# Side-chain edits in a minibinder against Protein yippee-like

The target is the eukaryotic Protein yippee-like.

Target sequence: MGRLYLDYLEGNNIFTCTTCQVHLTSYNELISKAFKGRHGKAYLFNSVINITCGPIEERILLSGKHQVSDILCKKCHTVLGWKYDRAFEESQKYKEGKFILEKAQLKKQHWTY

Starting binder sequence: GSEGEFEGEPMEIPVNGKYSDEELREIIRYLRYKVKRDPNVNLSHFILVLKILLEKNKDMSKEVRKKLEKLLKEAKEKARQ

Folding the sequences together gives this model.
Amino acid sequence: MGRLYLDYLEGNNIFTCTTCQVHLTSYNELISKAFKGRHGKAYLFNSVINITCGPIEERILLSGKHQVSDILCKKCHTVLGWKYDRAFEESQKYKEGKFILEKAQLKKQHWTY
Amino acid sequence: GSEGEFEGEPMEIPVNGKYSDEELREIIRYLRYKVKRDPNVNLSHFILVLKILLEKNKDMSKEVRKKLEKLLKEAKEKARQ
Repeated sequence: MGRLYLDYLEGNNIFTCTTCQVHLTSYNELISKAFKGRHGKAYLFNSVINITCGPIEERILLSGKHQVSDILCKKCHTVLGWKYDRAFEESQKYKEGKFILEKAQLKKQHWTY
Repeated sequence: GSEGEFEGEPMEIPVNGKYSDEELREIIRYLRYKVKRDPNVNLSHFILVLKILLEKNKDMSKEVRKKLEKLLKEAKEKARQ
């Protein structure tokens, strides 16, 4: 058996994997809620934990050609969204190094409304 | 702030997927908005997007197909100017 090392975020307003409850990111890392993925709303984050990245692939997205890698939950292996590895159009470069998580895969923990 | 200007309607889906009629209608709405509002839109990319959507979604309704083909014709015409 391999060892699974999971990190935990402190404080409030944590996003967790809806399937297995591992911590993924927090509201403080949220860049934008205005994205839309295949399965509904998607959120752009500056940083995400407890994930693994799939291979980098070129994809033609509605916004332009990008290099992206799928991101999977480290514990349950659910596909959560993708990482923008490279944007080929200047207007899209603000996304490089950032992460999309699909809202349907997220659950809120310790949320302060 | 400035995120509102970018966030309005970025739809981030791979264009080589299969989509239902309802999903395609939403994509068409987004693409028409982008082509209409942005005089510097990358028309070569949008033409490629439209061609791929038509190729990958051959089972779409005639209504949706006509809308995509009209948008493709409009994008090609705009690109010639």

Every structure described here, and every gain, loss or lack of change in binding, is computed rather than measured.

## 1. E23N

The starting binder serves as the working design. E23N replaces its Glu23, which forms a salt bridge from the second helix to target Arg38. From what the model says, the edit likely diminishes binding.

Asn23 has no lasting contact with the target, and binder Lys18 and Tyr19 also lose their hold on Arg38. The shorter, neutral amide probably cannot keep the arginine in place for these neighbors. Glu23 stays.

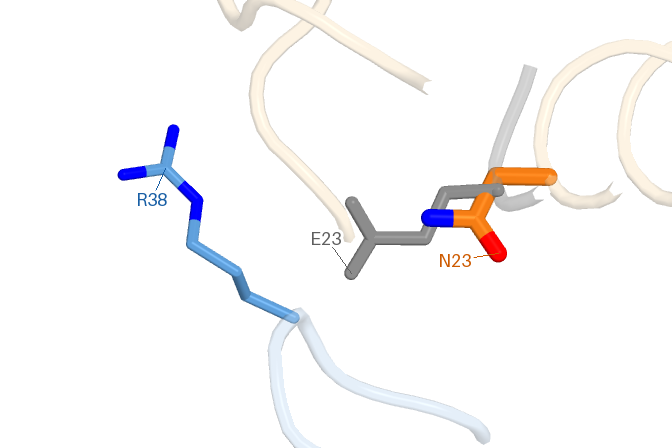
E23N beside target Arg38, with the old side chain in gray, the new one in orange and the target in blue. Dashes in these pictures mark polar contacts in a single prediction; a bond that most other predictions lack is treated as absent in the text.

## 2. R29G

R29G removes the side chain of Arg29, a residue in the binder's second helix with no stable partner on the target. In the presence of this edit, predicted binding appears unaffected.

Gly29 is equally uninvolved, although binder Glu12 no longer rests against target Leu61. The arginine seems to contribute little to recognition, and the working design is unchanged.

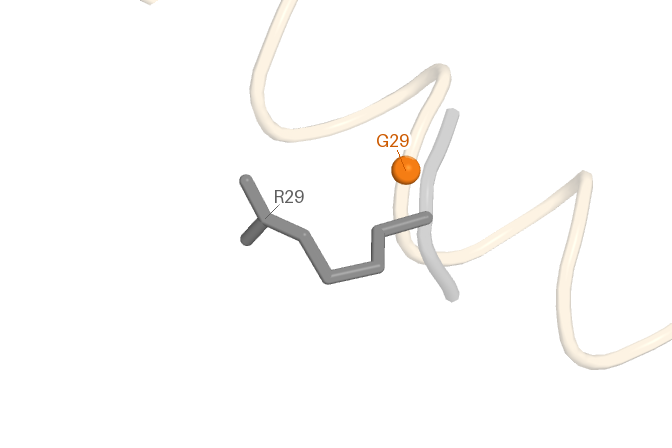
The R29G site, with no target residue near enough to be drawn.

## 3. Y30F

Y30F takes the hydroxyl from binder Tyr30, which lies in the second helix against target Leu62. The computed outcome is a loss of binding.

Phe30 still meets Leu62, but the salt bridge between binder Glu23 and target Arg38 disappears. The hydroxyl may support the surrounding arrangement indirectly, though the contacts do not show how. Tyr30 is retained.

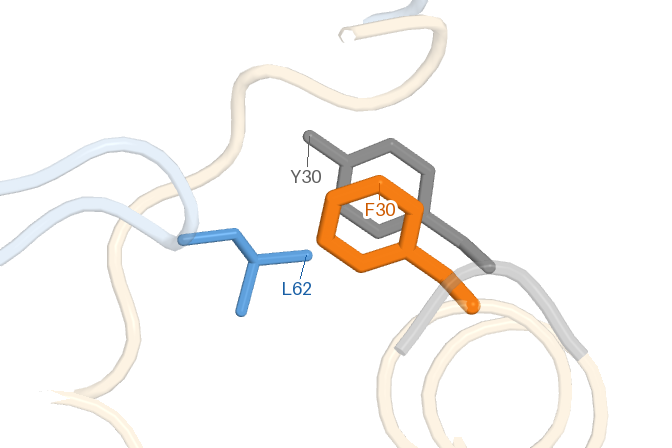
Y30F beside target Leu62.

## 4. N42H

N42H alters binder Asn42, a loop residue that hydrogen-bonds to target Glu89. According to the model, this mutant likely binds less well.

His42 only grazes Glu89. Histidine can also donate a hydrogen bond, but its larger, rigid ring probably presents the donor at an unsuitable distance or angle. The working design keeps Asn42.

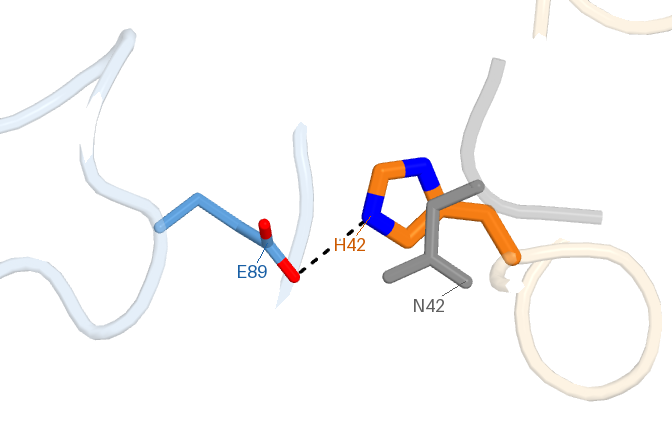
N42H beside target Glu89.

## 5. I13L

I13L moves a branch in the side chain of binder Ile13. This loop residue nestles against target Gly37, Arg38 and Leu62, and its backbone hydrogen-bonds to that of Leu62. With the edit present, modelled binding appears unaffected.

Leu13 reproduces all these contacts, while binder Pro10 slips off target Ala34. The site seems to accept either isomer, as both offer the same nonpolar volume. The edit is not carried forward.

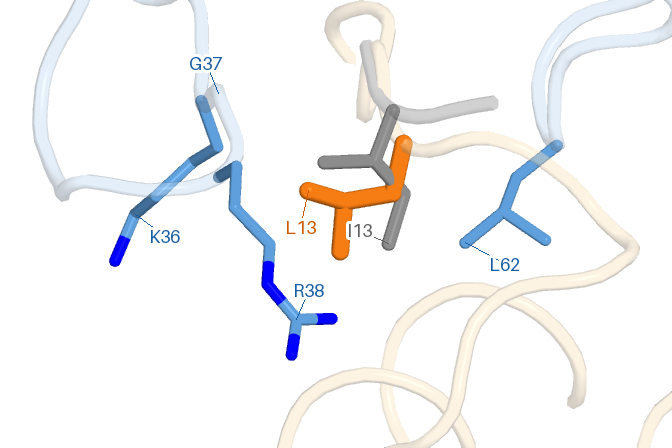
I13L among target Lys36, Gly37, Arg38 and Leu62.

## 6. V15Y

V15Y puts an aromatic ring in place of Val15, a binder loop residue that touches target Ile60, Leu61 and Leu62 and shares a backbone hydrogen bond with Ile60. The predicted outcome is a loss of binding.

Tyr15 keeps the backbone bond and the leucine contacts but stops packing against Ile60. Binder Pro14 now reaches target Arg59, and binder Asn16 engages Ile60. However, binder Met11 leaves target Leu62, and binder Glu12 loses its packing with target Leu61 and Tyr84. The bulky ring probably shifts a loop that valine allows to lie snugly. Val15 stays.

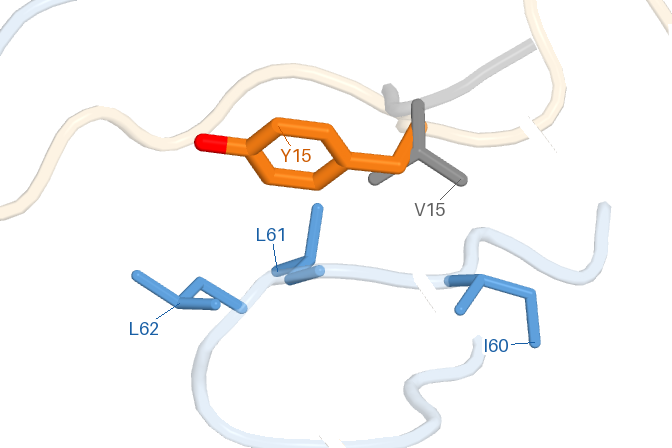
V15Y alongside target Ile60, Leu61 and Leu62.

## 7. E23R

E23R reverses the charge of binder Glu23, the salt-bridge partner of target Arg38. The model suggests that the edit likely diminishes binding.

Arg23 finds a hydrogen bond to the backbone of Arg38, but binder Lys18 and Tyr19 again let go of that residue, and binder Glu12 parts from target Leu61. Both the neutral and the positive replacement fare worse, which points to the negative charge as the useful feature. Glu23 remains.

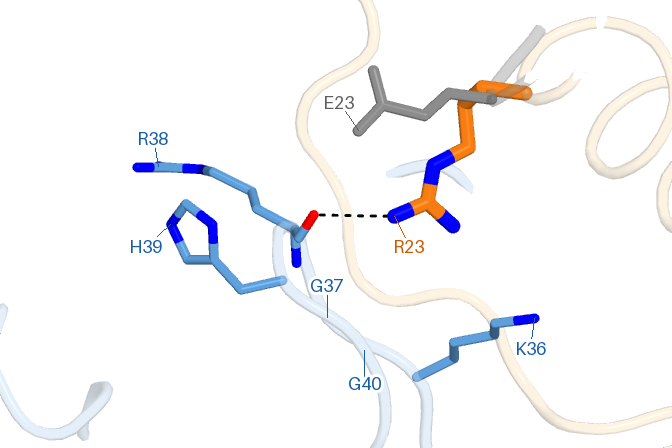
E23R near target Lys36, Gly37, Arg38, His39 and Gly40.

## 8. F6I

F6I replaces Phe6, which sits in the binder's first helix without a persistent target contact. In its presence, computed binding appears unaffected.

Ile6 does not engage the target either. Binder Glu12 loses its packing against target Tyr84, apparently at little cost. Position 6 seems peripheral to recognition, and the edit is set aside.

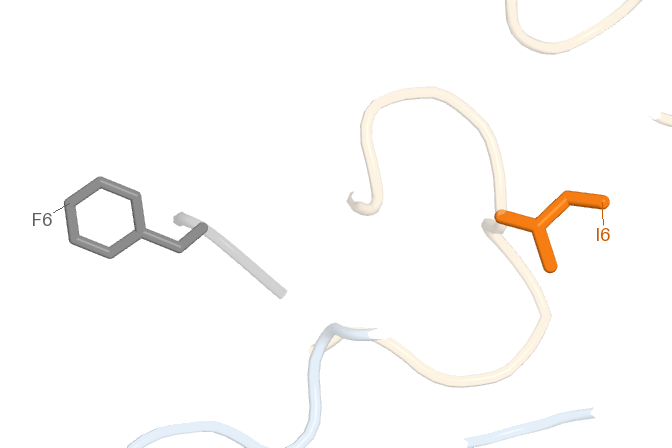
F6I, with the old binder overlaid on the new pose and no target residue close enough to show.

## 9. L48F

L48F enlarges Leu48, a residue in the binder's third helix that just brushes target Ile60. The modelled outcome is a loss of binding.

Phe48 makes fuller contact with Ile60, so the contacts do not explain the loss. One possibility is that the ring fits poorly among its neighbors in the binder. The working design keeps Leu48.

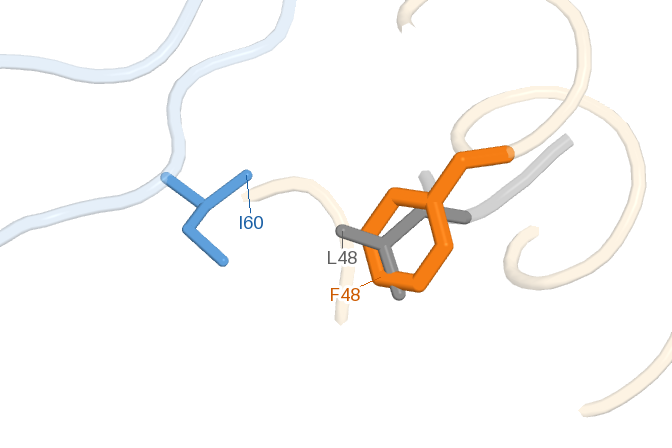
L48F beside target Ile60.

## 10. E7A

E7A trims Glu7, a binder loop residue with no regular contact across the interface. From what the model says, it likely has no effect on binding.

Ala7 also stays free of the target, and no other contact changes. The charge here seems dispensable, but its removal brings no benefit and is not adopted.

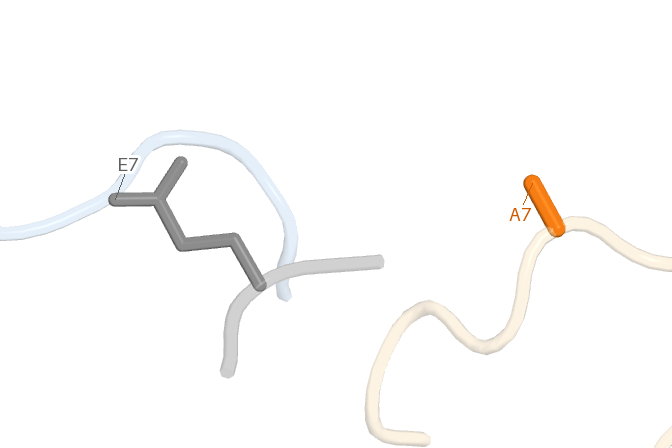
E7A, with the old binder superposed on the new pose and no target residue within drawing range.

## 11. P10Q

P10Q replaces Pro10, a binder loop residue that rests on target Ala34 and Phe35 and makes a backbone hydrogen bond with target Lys36. In the presence of P10Q, predicted binding appears greatly enhanced.

Gln10 keeps the Lys36 bond and adds a backbone bond with Ala34. It also lies against target Phe35 and Ser63 and hydrogen-bonds to target Lys95. Elsewhere, binder Glu9 settles onto target Lys36, and binder Val49 onto target Leu62.

Proline has no backbone NH to donate, so replacing it probably lets the loop pair further along the target's backbone, while the long glutamine amide reaches a new polar partner. This mutant does not separate the two effects. It becomes the working design.

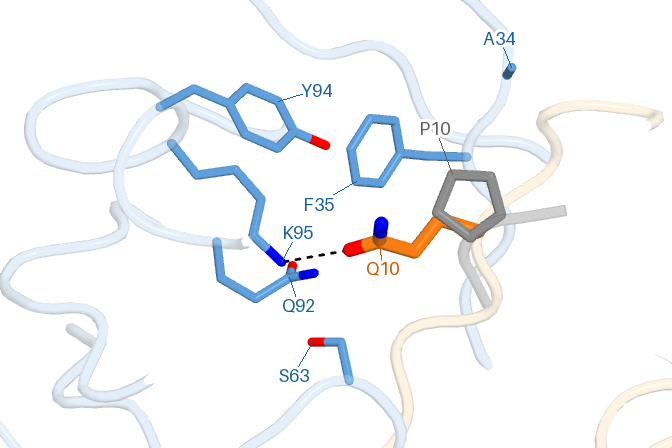
P10Q among target Ala34, Phe35, Ser63, Gln92, Tyr94 and Lys95.

## 12. E9M

E9M changes the adjacent binder loop residue, Glu9, which now leans on target Lys36. The computed outcome is a gain in binding.

Met9 spreads across target Ala34, Phe35 and Lys36, although binder Glu12 loses touch with Phe35 and binder Val49 with target Leu62. The glutamate makes no salt bridge to the lysine, and a flexible, nonpolar chain probably suits this patch of methyl, aromatic and methylene groups better. The working design becomes P10Q+E9M.

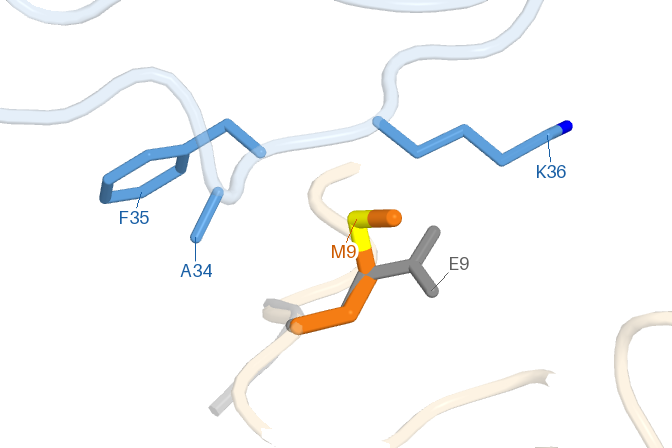
E9M against target Ala34, Phe35 and Lys36.

## 13. E12N

E12N shortens and neutralizes Glu12 in the same binder loop. The glutamate forms a salt bridge with target Lys95, hydrogen-bonds to target Ser63 and Tyr84, and fits against target Leu61, Trp82 and Tyr84, while its backbone pairs with target Lys36. By the model's account, the edit likely diminishes binding sharply.

Asn12 keeps the backbone pairing, touches target Phe35 and hydrogen-bonds to Ser63, Tyr84 and Lys95. It lacks the salt bridge, the original packing and the glutamate's bond to the Ser63 backbone. Binder Met9 also releases target Lys36, while binder Gln10 and Pro14 gain some packing. Neutral hydrogen bonds seem a poor substitute for the reach and charge of Glu12, which stays.

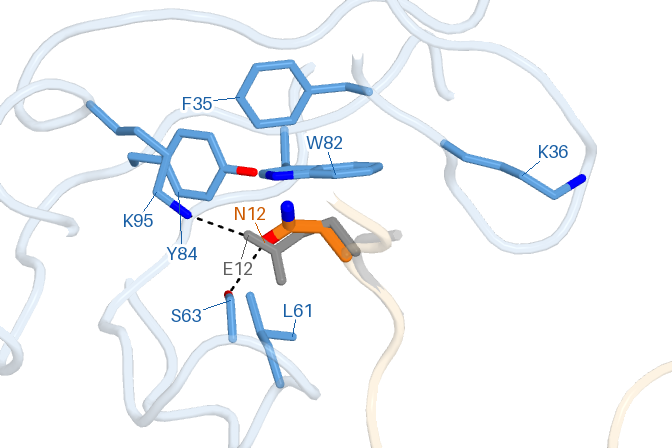
E12N surrounded by target Phe35, Lys36, Leu61, Ser63, Trp82, Tyr84 and Lys95.

## 14. E12T

E12T places a small, branched alcohol where binder Glu12 links target Ser63, Tyr84 and Lys95. With this edit, modelled binding appears diminished.

Thr12 holds the backbone bond with target Lys36, touches target Phe35 and Trp82 and hydrogen-bonds to Tyr84, but reaches neither Ser63 nor Lys95. Binder Val15 loses target Leu61, while binder Gln10, Pro14 and Ile27 pick up contacts. The missing carboxylate is again the likely cause, though the contacts do not clearly explain why threonine costs less than asparagine. The edit is dropped.

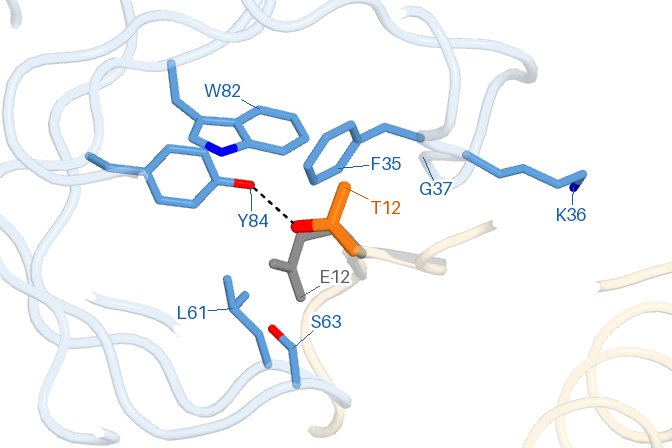
E12T with target Phe35, Lys36, Gly37, Leu61, Ser63, Trp82 and Tyr84.

## 15. I13L

I13L is now made in the P10Q+E9M working design, where binder Ile13 still sits against target Gly37, Arg38 and Leu62. The predicted outcome is no real change in binding.

Leu13 preserves that packing and the backbone bond with Leu62. Binder Gln10 and Val49 gain contact with target Ser63 and Leu62 respectively, while binder Glu12 loses its bond to the Ser63 backbone. The isomers seem interchangeable in both backgrounds, and Ile13 remains.

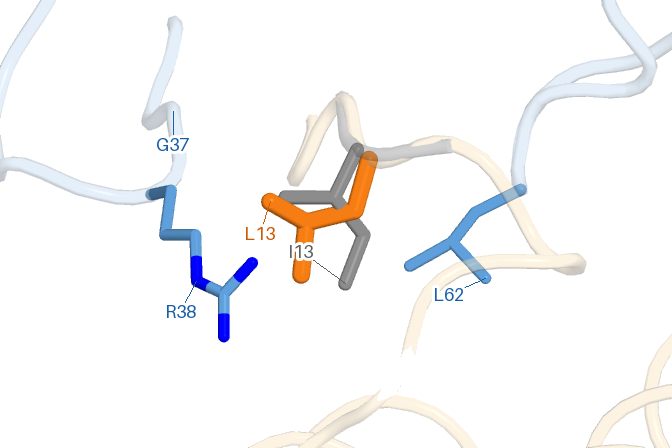
I13L beside target Gly37, Arg38 and Leu62.

## 16. E12Y

E12Y substitutes a large aromatic residue for binder Glu12, the polar partner of target Ser63, Tyr84 and Lys95. The model indicates that this mutant likely binds far less well.

Tyr12 keeps the backbone bond with target Lys36 and the packing with target Leu61 and Trp82, but exchanges the polar network for a hydrogen bond to target Arg59. Binder Ile13 comes away from target Gly37 and Arg38, and binder Val15 from Leu61. New contacts from binder Gln10 to target Tyr94 and from binder Leu31 to target Leu62 do not appear to compensate. The ring probably adds crowding to the loss of charge common to every replacement tried here. Glu12 is kept.

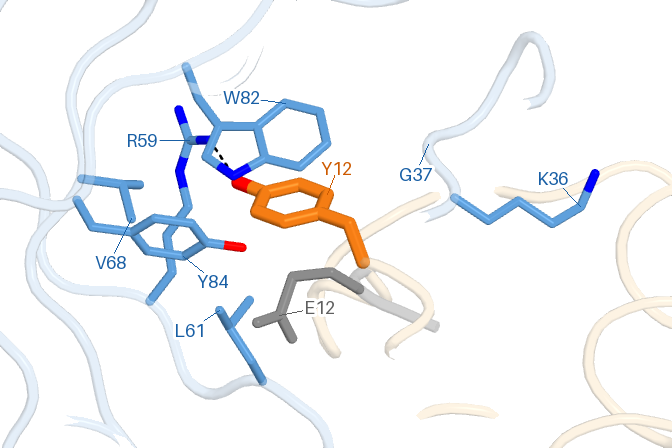
E12Y amid target Lys36, Gly37, Arg59, Leu61, Val68, Trp82 and Tyr84.

## 17. K18D

K18D reverses the charge of Lys18, a binder loop residue whose backbone hydrogen-bonds to target Arg38. In the presence of K18D, predicted binding appears unaffected.

Asp18 makes the same bond. Because the contact uses the binder's main chain, the side chain probably matters little. The edit is not carried forward.

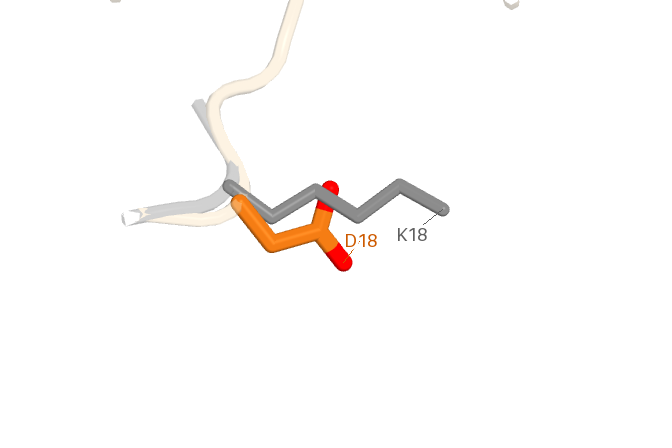
The K18D site, with no target residue close enough to be drawn.

## The final design and what the target favors

The best design overall is P10Q+E9M, which is predicted to bind far better than the starting binder and has a confidently modelled interface.

Final sequence: GSEGEFEGMQMEIPVNGKYSDEELREIIRYLRYKVKRDPNVNLSHFILVLKILLEKNKDMSKEVRKKLEKLLKEAKEKARQ

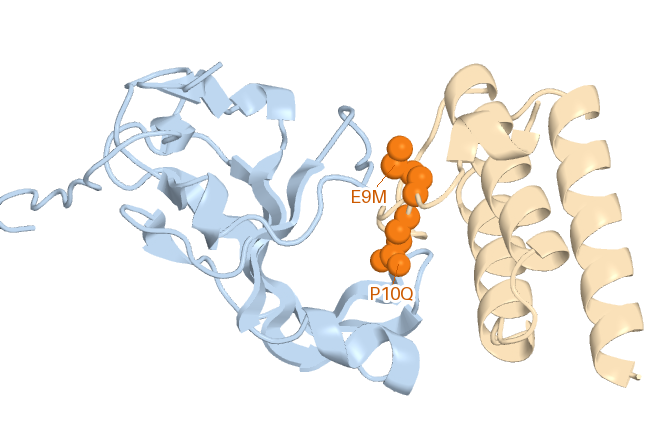
The whole final complex, with the target in pale blue, the binder in pale orange and the side chains changed by P10Q+E9M as orange spheres.

The predictions favor a binder loop, spanning positions 9 to 15, whose backbone pairs with target Ala34, Lys36, Ile60 and Leu62. At its center they favor Glu12, which has the length and charge to join target Ser63, Tyr84 and Lys95. Position 10 does much better with glutamine than with proline, and position 9 does better with nonpolar methionine than with glutamate. Position 13 accepts isoleucine or leucine, while position 15 prefers compact valine to tyrosine.

Beyond this loop, the predictions favor an acid at binder position 23 facing target Arg38, tyrosine at 30 over target Leu62, and asparagine at 42 beside target Glu89. Binder Glu26 pairs with target Lys36, and binder His45 bonds to the target backbone around Leu62, but no mutant tests them. The edits at binder positions 6, 7, 18 and 29 make little computed difference.

The predictions argue against removing the negative charge at binder position 12 or 23, taking the hydroxyl from Tyr30, or introducing bulky rings at 12, 15, 42 or 48, even where a ring gains a new contact.